Side-chain replacements in a minibinder against a Cryptosporidium TFIID subunit 12 domain protein

The binder covers a mostly helical surface, rich in nonpolar side chains and dotted with charged ones, on the Cryptosporidium transcription initiation factor TFIID subunit 12 domain-containing protein. The binder itself has 66 residues and three helices. Every structure and change in binding described here is computed, not measured.

Target sequence: MNSESEIVHITSRVLKELSSNQSKTSSMPHPKMDGKVTQVIGMIVEECIDNSLRAGVQRMLTRESSEVKAADISNYVKSNYGISNKCINK

Starting binder: MSLEDAVDFIERYYGMRFSPAQRRRMLRIIEEIFARALARRVQRRYSPDGISEDELYRAIMAVIDS

Computed backbone of the complex, before any changes:
Amino acid sequence: MNSESEIVHITSRVLKELSSNQSKTSSMPHPKMDGKVTQVIGMIVEECIDNSLRAGVQRMLTRESSEVKAADISNYVKSNYGISNKCINK
Amino acid sequence: MSLEDAVDFIERYYGMRFSPAQRRRMLRIIEEIFARALARRVQRRYSPDGISEDELYRAIMAVIDS
């Protein structure tokens, strides 16, 4: 689908930027961009997106509304992915 | 499954060790991609009167940052 291609494309650009940043150390060659990497990252992100959409749509249907509110999606993301802050401390 | 799993995969695939700062930068970029893609799908499919893709993106990022 178009959204899946878009995710793969954006992920590829992100990896290129990270490779460029790593070359600042100049102690290692930068990693090659590989379709496998973008594919795996896209799959992980896509699964998270699909789970969030299902939760938001179910809340909309429970309320008999044709509109999904940002709060419906935000509540799902907070509850189900544990993305409480960017440090998820590692 | 979490977005951090993507960062872990990158380290294993390339045989690299990222500093904590590098890991945070990578995770942040992936979070922004996730939030943007999710916002776009919600806006296009379910589409909210008066709520733009950017507003949805910012709401999702606010949850991520909380």

Each step modifies the best design so far, initially the starting binder. The first, D65I, replaces Asp65 in the binder's third helix, which has no steady target contact. With this replacement, the binder is predicted to bind about equally well. Ile65 also finds no partner, so its nonpolar surface probably goes unused.

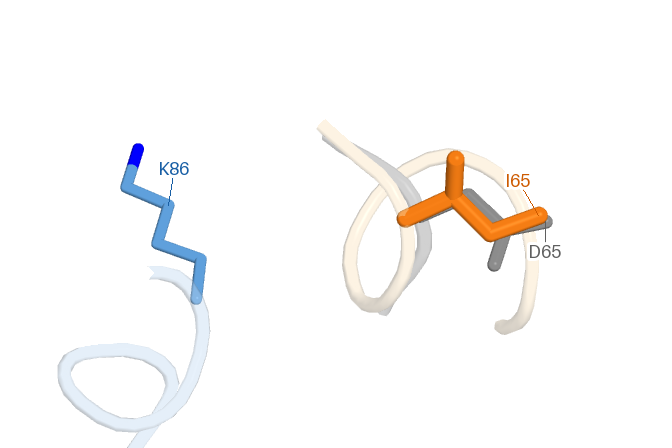
D65I is shown near target Lys86, with the old side chain gray, the new one orange and the target's residues blue. Each close-up shows one of several predicted models, with close polar atoms joined by dashes; the text follows the consensus of the predictions, so the two can differ.

D65L puts leucine in place of the same unengaged aspartate. The variant's predicted binding roughly matches that of the best design so far. Leu65 makes no lasting contact either, and binder Ala6 loses its contact with target Ile41. Asp65 stays.

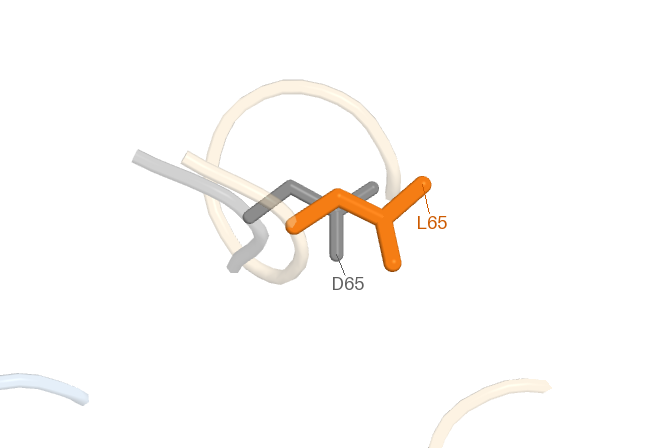
D65L is shown with the old binder laid onto the new pose and no target residue close enough to draw.

M26F replaces Met26 in the binder's second helix, which grazes target Leu18. The binding outlook is predicted to be neutral. Phe26 rests against target Val14, and binder Gln22 meets target Leu18. The ring may simply trade one contact for another, and it is not kept.

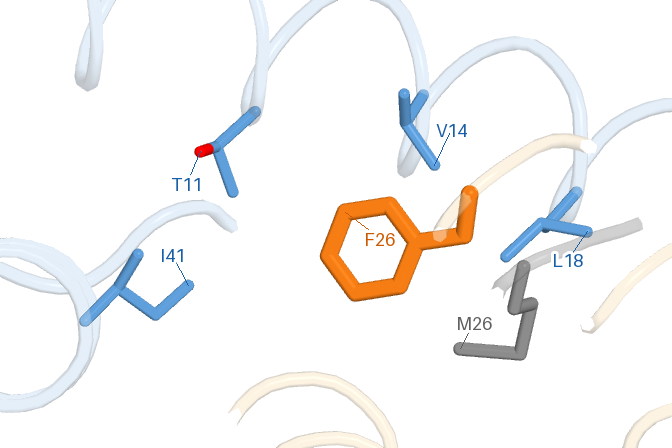
M26F is shown with target Thr11, Val14, Leu18 and Ile41.

I60S puts a small polar residue at third-helix Ile60, which has no consistent target partner. If it is made, the binder is expected to bind about as well as before. Ser60 only brushes target Ile73, probably too lightly to matter, and isoleucine stays.

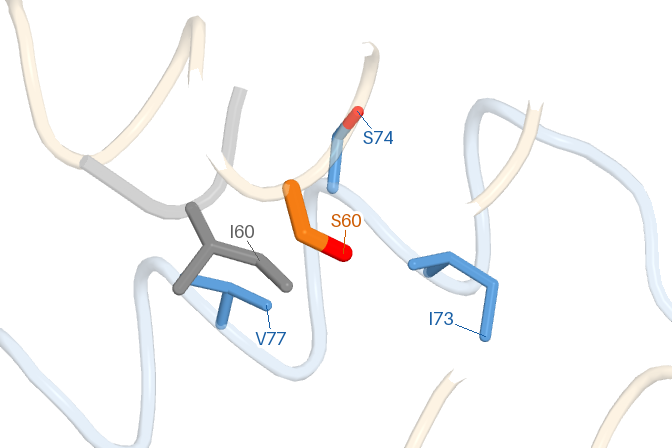
I60S is shown with target Ile73, Ser74 and Val77.

L38W enlarges second-helix Leu38, which sits against target Ser52 and Leu53. The variant is predicted to bind less strongly than the best design so far and is dropped. Its pose is too uncertain to assign contacts, though tryptophan's double ring may be too bulky here.

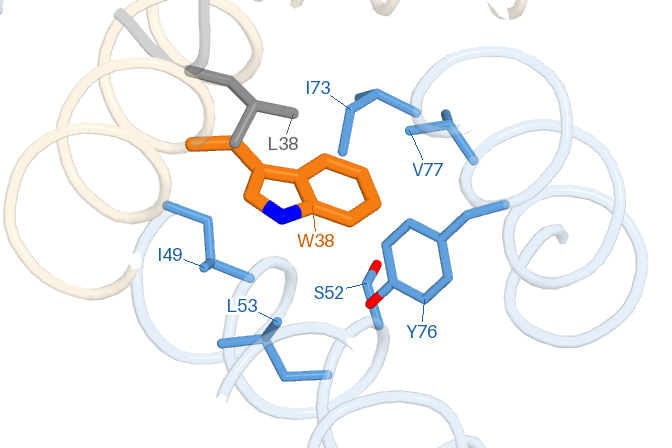
L38W is shown with target Ile49, Ser52, Leu53, Ile73, Tyr76 and Val77.

M1Y/M16F replaces two binder loop residues: Met1, against target Ile44 and Glu47, and Met16, against target Gln22. The predicted effect on binding is neutral. Tyr1 keeps both partners and adds target Met43, Phe16 turns to target Met28 and Pro31, and binder Ala6 leaves target Ile41. Gains and losses may cancel, and neither replacement is kept.

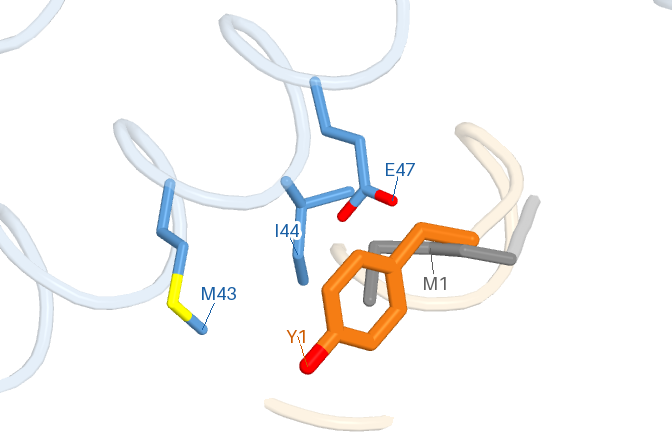
M1Y is shown with target Met43, Ile44 and Glu47.

I10Y/L38I changes first-helix Ile10, which contacts target Ile41, and binder Leu38, beside target Ser52 and Leu53. With both made, the binder is expected to bind worse, so the pair is discarded. No reliable pose emerges. Tyrosine's bulk or isoleucine's branching near the backbone could disturb packing, but their effects cannot be separated.

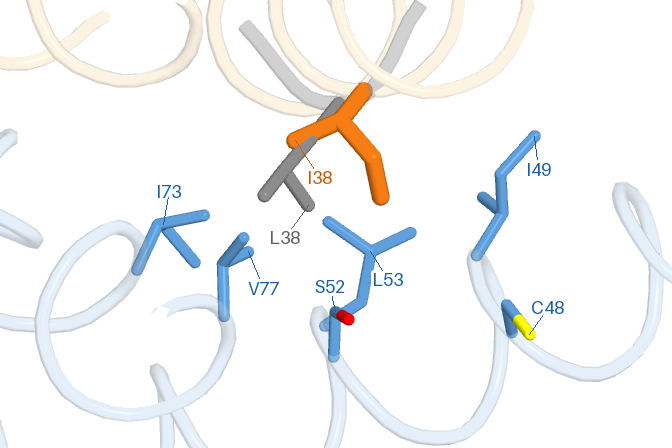
L38I is shown with target Cys48, Ile49, Ser52, Leu53, Ile73 and Val77.

L38F gives a single aromatic ring to the binder leucine facing target Ser52 and Leu53. Modelled binding is about as strong as in the best design so far. Phe38 retains those partners and adds target Ile49, the pose shifts, and binder Ile33 reaches target Val45. The site seems to accommodate this ring without profiting from it, and Leu38 stays.

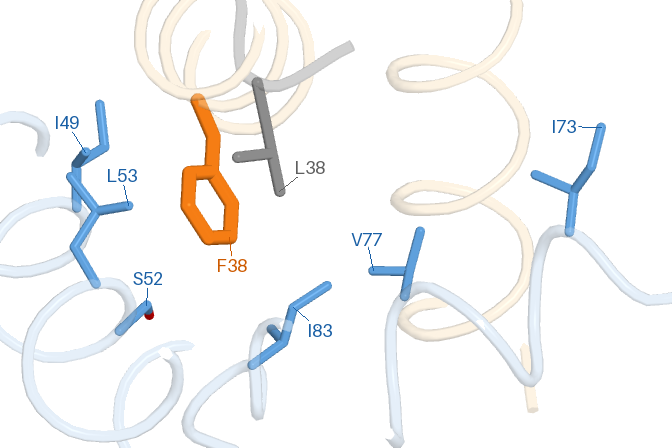
L38F is shown with target Ile49, Ser52, Leu53, Ile73, Val77 and Ile83.

I60G removes the side chain of binder Ile60, still without a steady partner. The computed outlook is neutral. Gly60 has no partner either, and binder Ala6 loses target Ile41. As with serine, the result suggests that this side chain contributes little in this design. Glycine is not adopted.

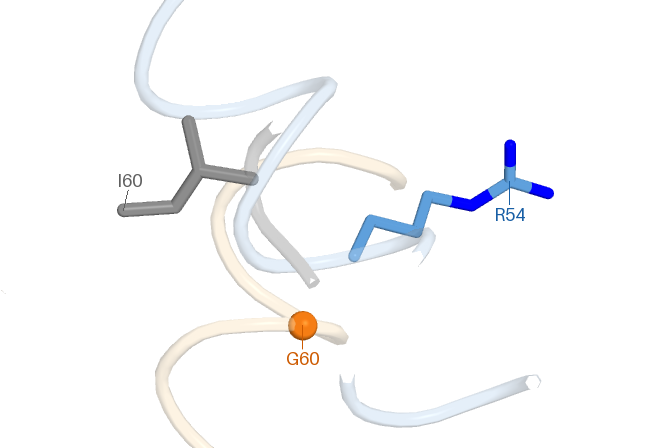
I60G is shown with target Arg54, the old binder laid onto the new pose.

P20W/F34Y alters two second-helix residues: Pro20, with no regular target contact, and Phe34, against target Val45, Cys48 and Ile49. If both are replaced, predicted binding stays about the same. Trp20 remains unengaged. In a shifted pose, Tyr34 gives up target Val45 but hydrogen-bonds to target Ser52, possibly an even exchange. Neither is carried forward.

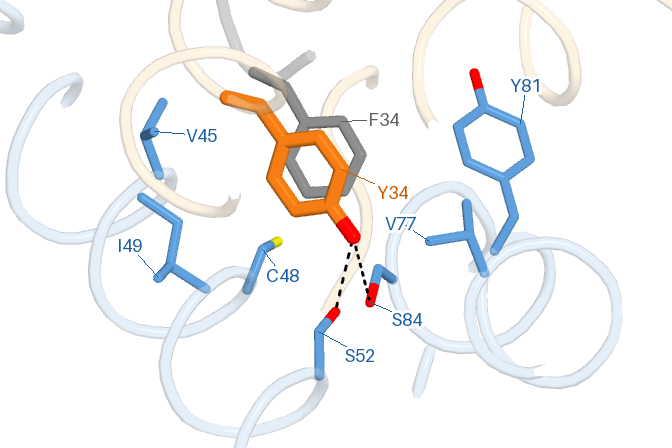
F34Y is shown with target Val45, Cys48, Ile49, Ser52, Val77, Tyr81 and Ser84.

I33M replaces second-helix Ile33, which leans on target Ile10. The variant is computed to bind about as strongly as the best design so far. Met33 touches the same residue, suggesting that either nonpolar chain serves, and the starting binder stands.

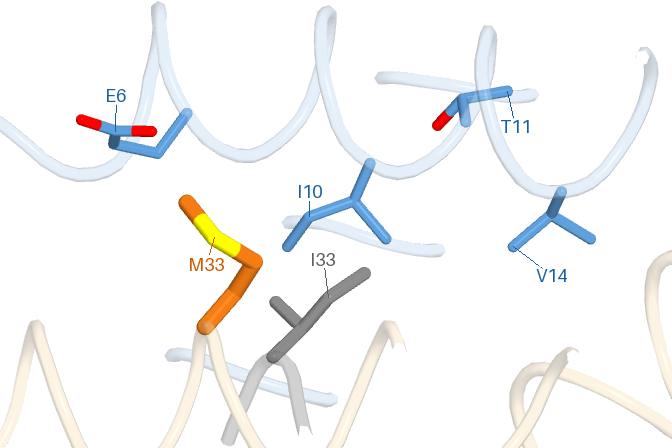
I33M is shown with target Glu6, Ile10, Thr11 and Val14.

I29A trims second-helix Ile29, which lightly touches target Val14. The predicted binding outlook is positive, and this becomes the best design so far. Ala29 only skims target Ile10 and Val14, but binder Leu3, Gln22 and Met26 gain contacts with target Tyr81, Leu18 and Leu15, respectively. A smaller side chain may let the surrounding helices settle together.

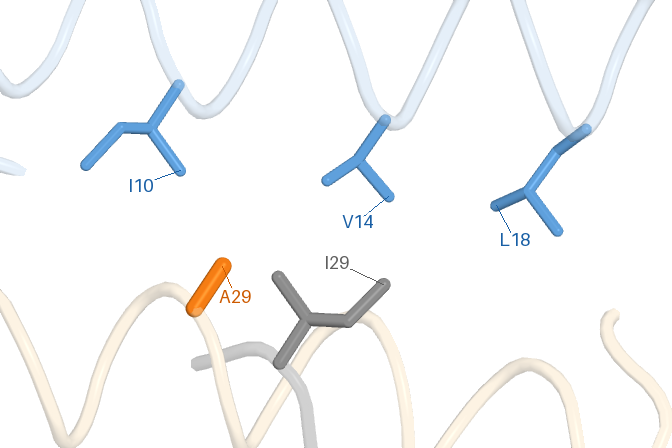
I29A is shown with target Ile10, Val14 and Leu18.

L27Y, made on the I29A design, replaces second-helix Leu27, which grazes target Lys86. With it, the binder is predicted to bind far worse, so Leu27 stays. Tyr27 brushes target Asn85, and binder Ile33 gains target Val45. However, binder Leu3 and Asp5 lose target Tyr81 and Ile44, respectively, and binder Glu31 loses its salt bridge to target Lys86. The larger ring may displace this target loop.

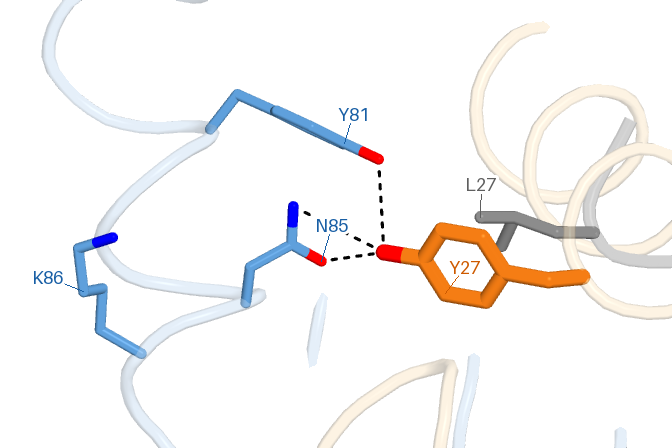
L27Y is shown with target Tyr81, Asn85 and Lys86.

V63P replaces third-helix Val63, now nestled against target Ser74, Val77 and Lys78. The variant is predicted to bind more strongly than the best design so far and takes its place. Pro63 scarcely reaches target Lys78. Binder Arg25, Met26 and Glu31 gain target Val14, Thr11 and Ile83, respectively, while binder Asp5, Tyr13 and Glu31 lose target Ile44, Lys36 and Lys86. Proline usually disrupts helices, and these contacts do not clearly explain the gain.

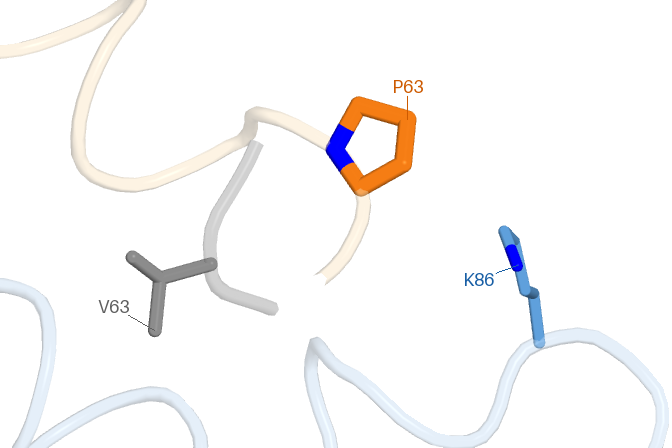
V63P is shown with target Lys86, the old binder laid onto the new pose.

A29L/V42L enlarges two second-helix residues: Ala29, now against target Val14, and Val42, against target Ile73. The predicted outlook is strongly negative, and the pair is dropped. Leu29 keeps its partner and Leu42 adds target Leu53. Among other shifts, binder Arg25 moves from target Val14 to Glu17, and binder Met26 loses target Thr11. Crowding at position 29 would fit the I29A result, but V42L may also contribute.

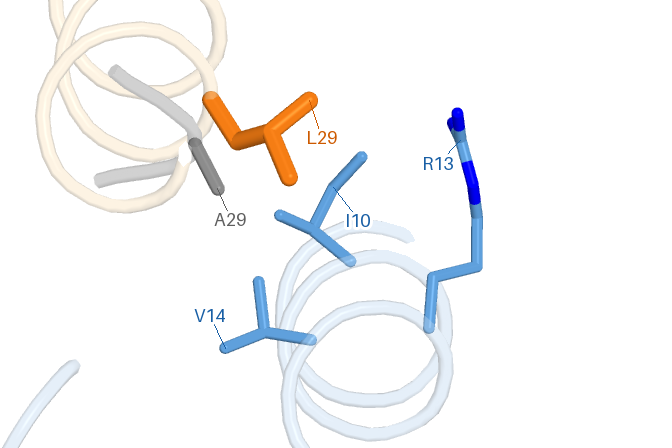
A29L is shown with target Ile10, Arg13 and Val14.

I51E/P63A changes binder loop residue Ile51, which brushes target Ala70, and binder Pro63, which brushes target Lys78. If both are made, the binder is expected to bind better, and both are kept. Glu51 lies against target Ala70 and hydrogen-bonds to its backbone, while Ala63 contacts target Ser74, Val77 and Lys78. Among other changes, binder Glu31 regains its salt bridge to target Lys86. The hydrogen bond and alanine's preference for helices could each help, but neither replacement is tested alone.

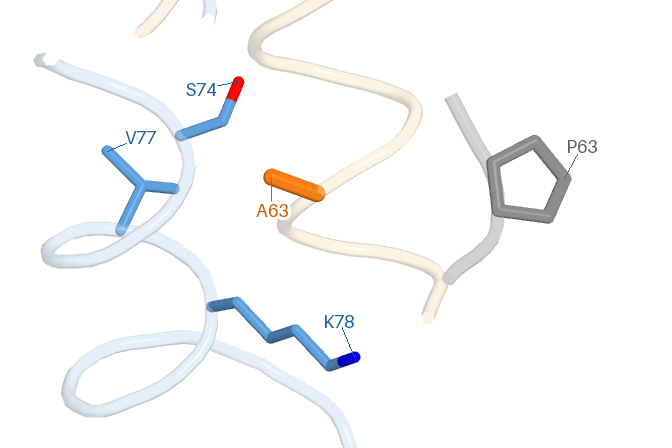
P63A is shown with target Ser74, Val77 and Lys78, the old binder laid onto the new pose.

The best design overall carries I29A/I51E/V63A and is predicted to bind far better than the start.

Final binder: MSLEDAVDFIERYYGMRFSPAQRRRMLRAIEEIFARALARRVQRRYSPDGESEDELYRAIMAAIDS

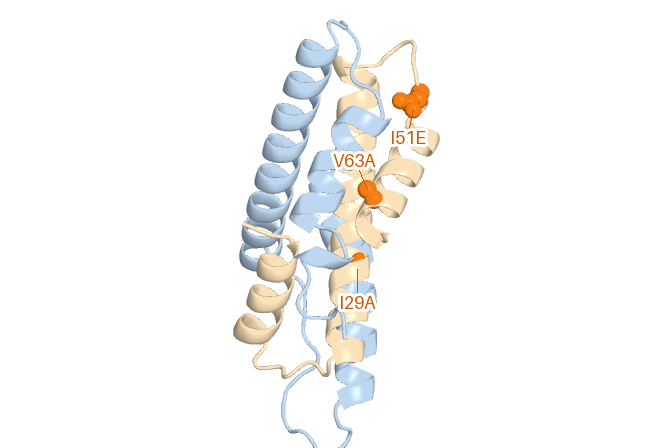
The whole final complex is shown with the target pale blue, the binder pale orange and the side chains that differ from the start as orange spheres.

The predictions favor a broad nonpolar interface. Binder Phe9, Ile10, Tyr13 and Tyr14 cover the target around Val37, Val40 and Ile41, and binder Met16 and Met26 meet target Leu15 and Leu18. Binder Phe34, Leu38, Val42 and Tyr46 span target Cys48, Ile49, Leu53, Val68 and Ile73. Polar links complete the interface: binder Arg41 pairs with target Glu46 and Asp50, binder Glu31 with target Lys86, and binder Tyr13 with target Asp34.

Within the binder, the predictions favor a small side chain at 29, leucine or phenylalanine at 38, and glutamate at 51 together with alanine at 63. They disfavor tyrosine at 27, tryptophan at 38, and the pairs I10Y/L38I and A29L/V42L, and they offer no reward for a nonpolar side chain at 65.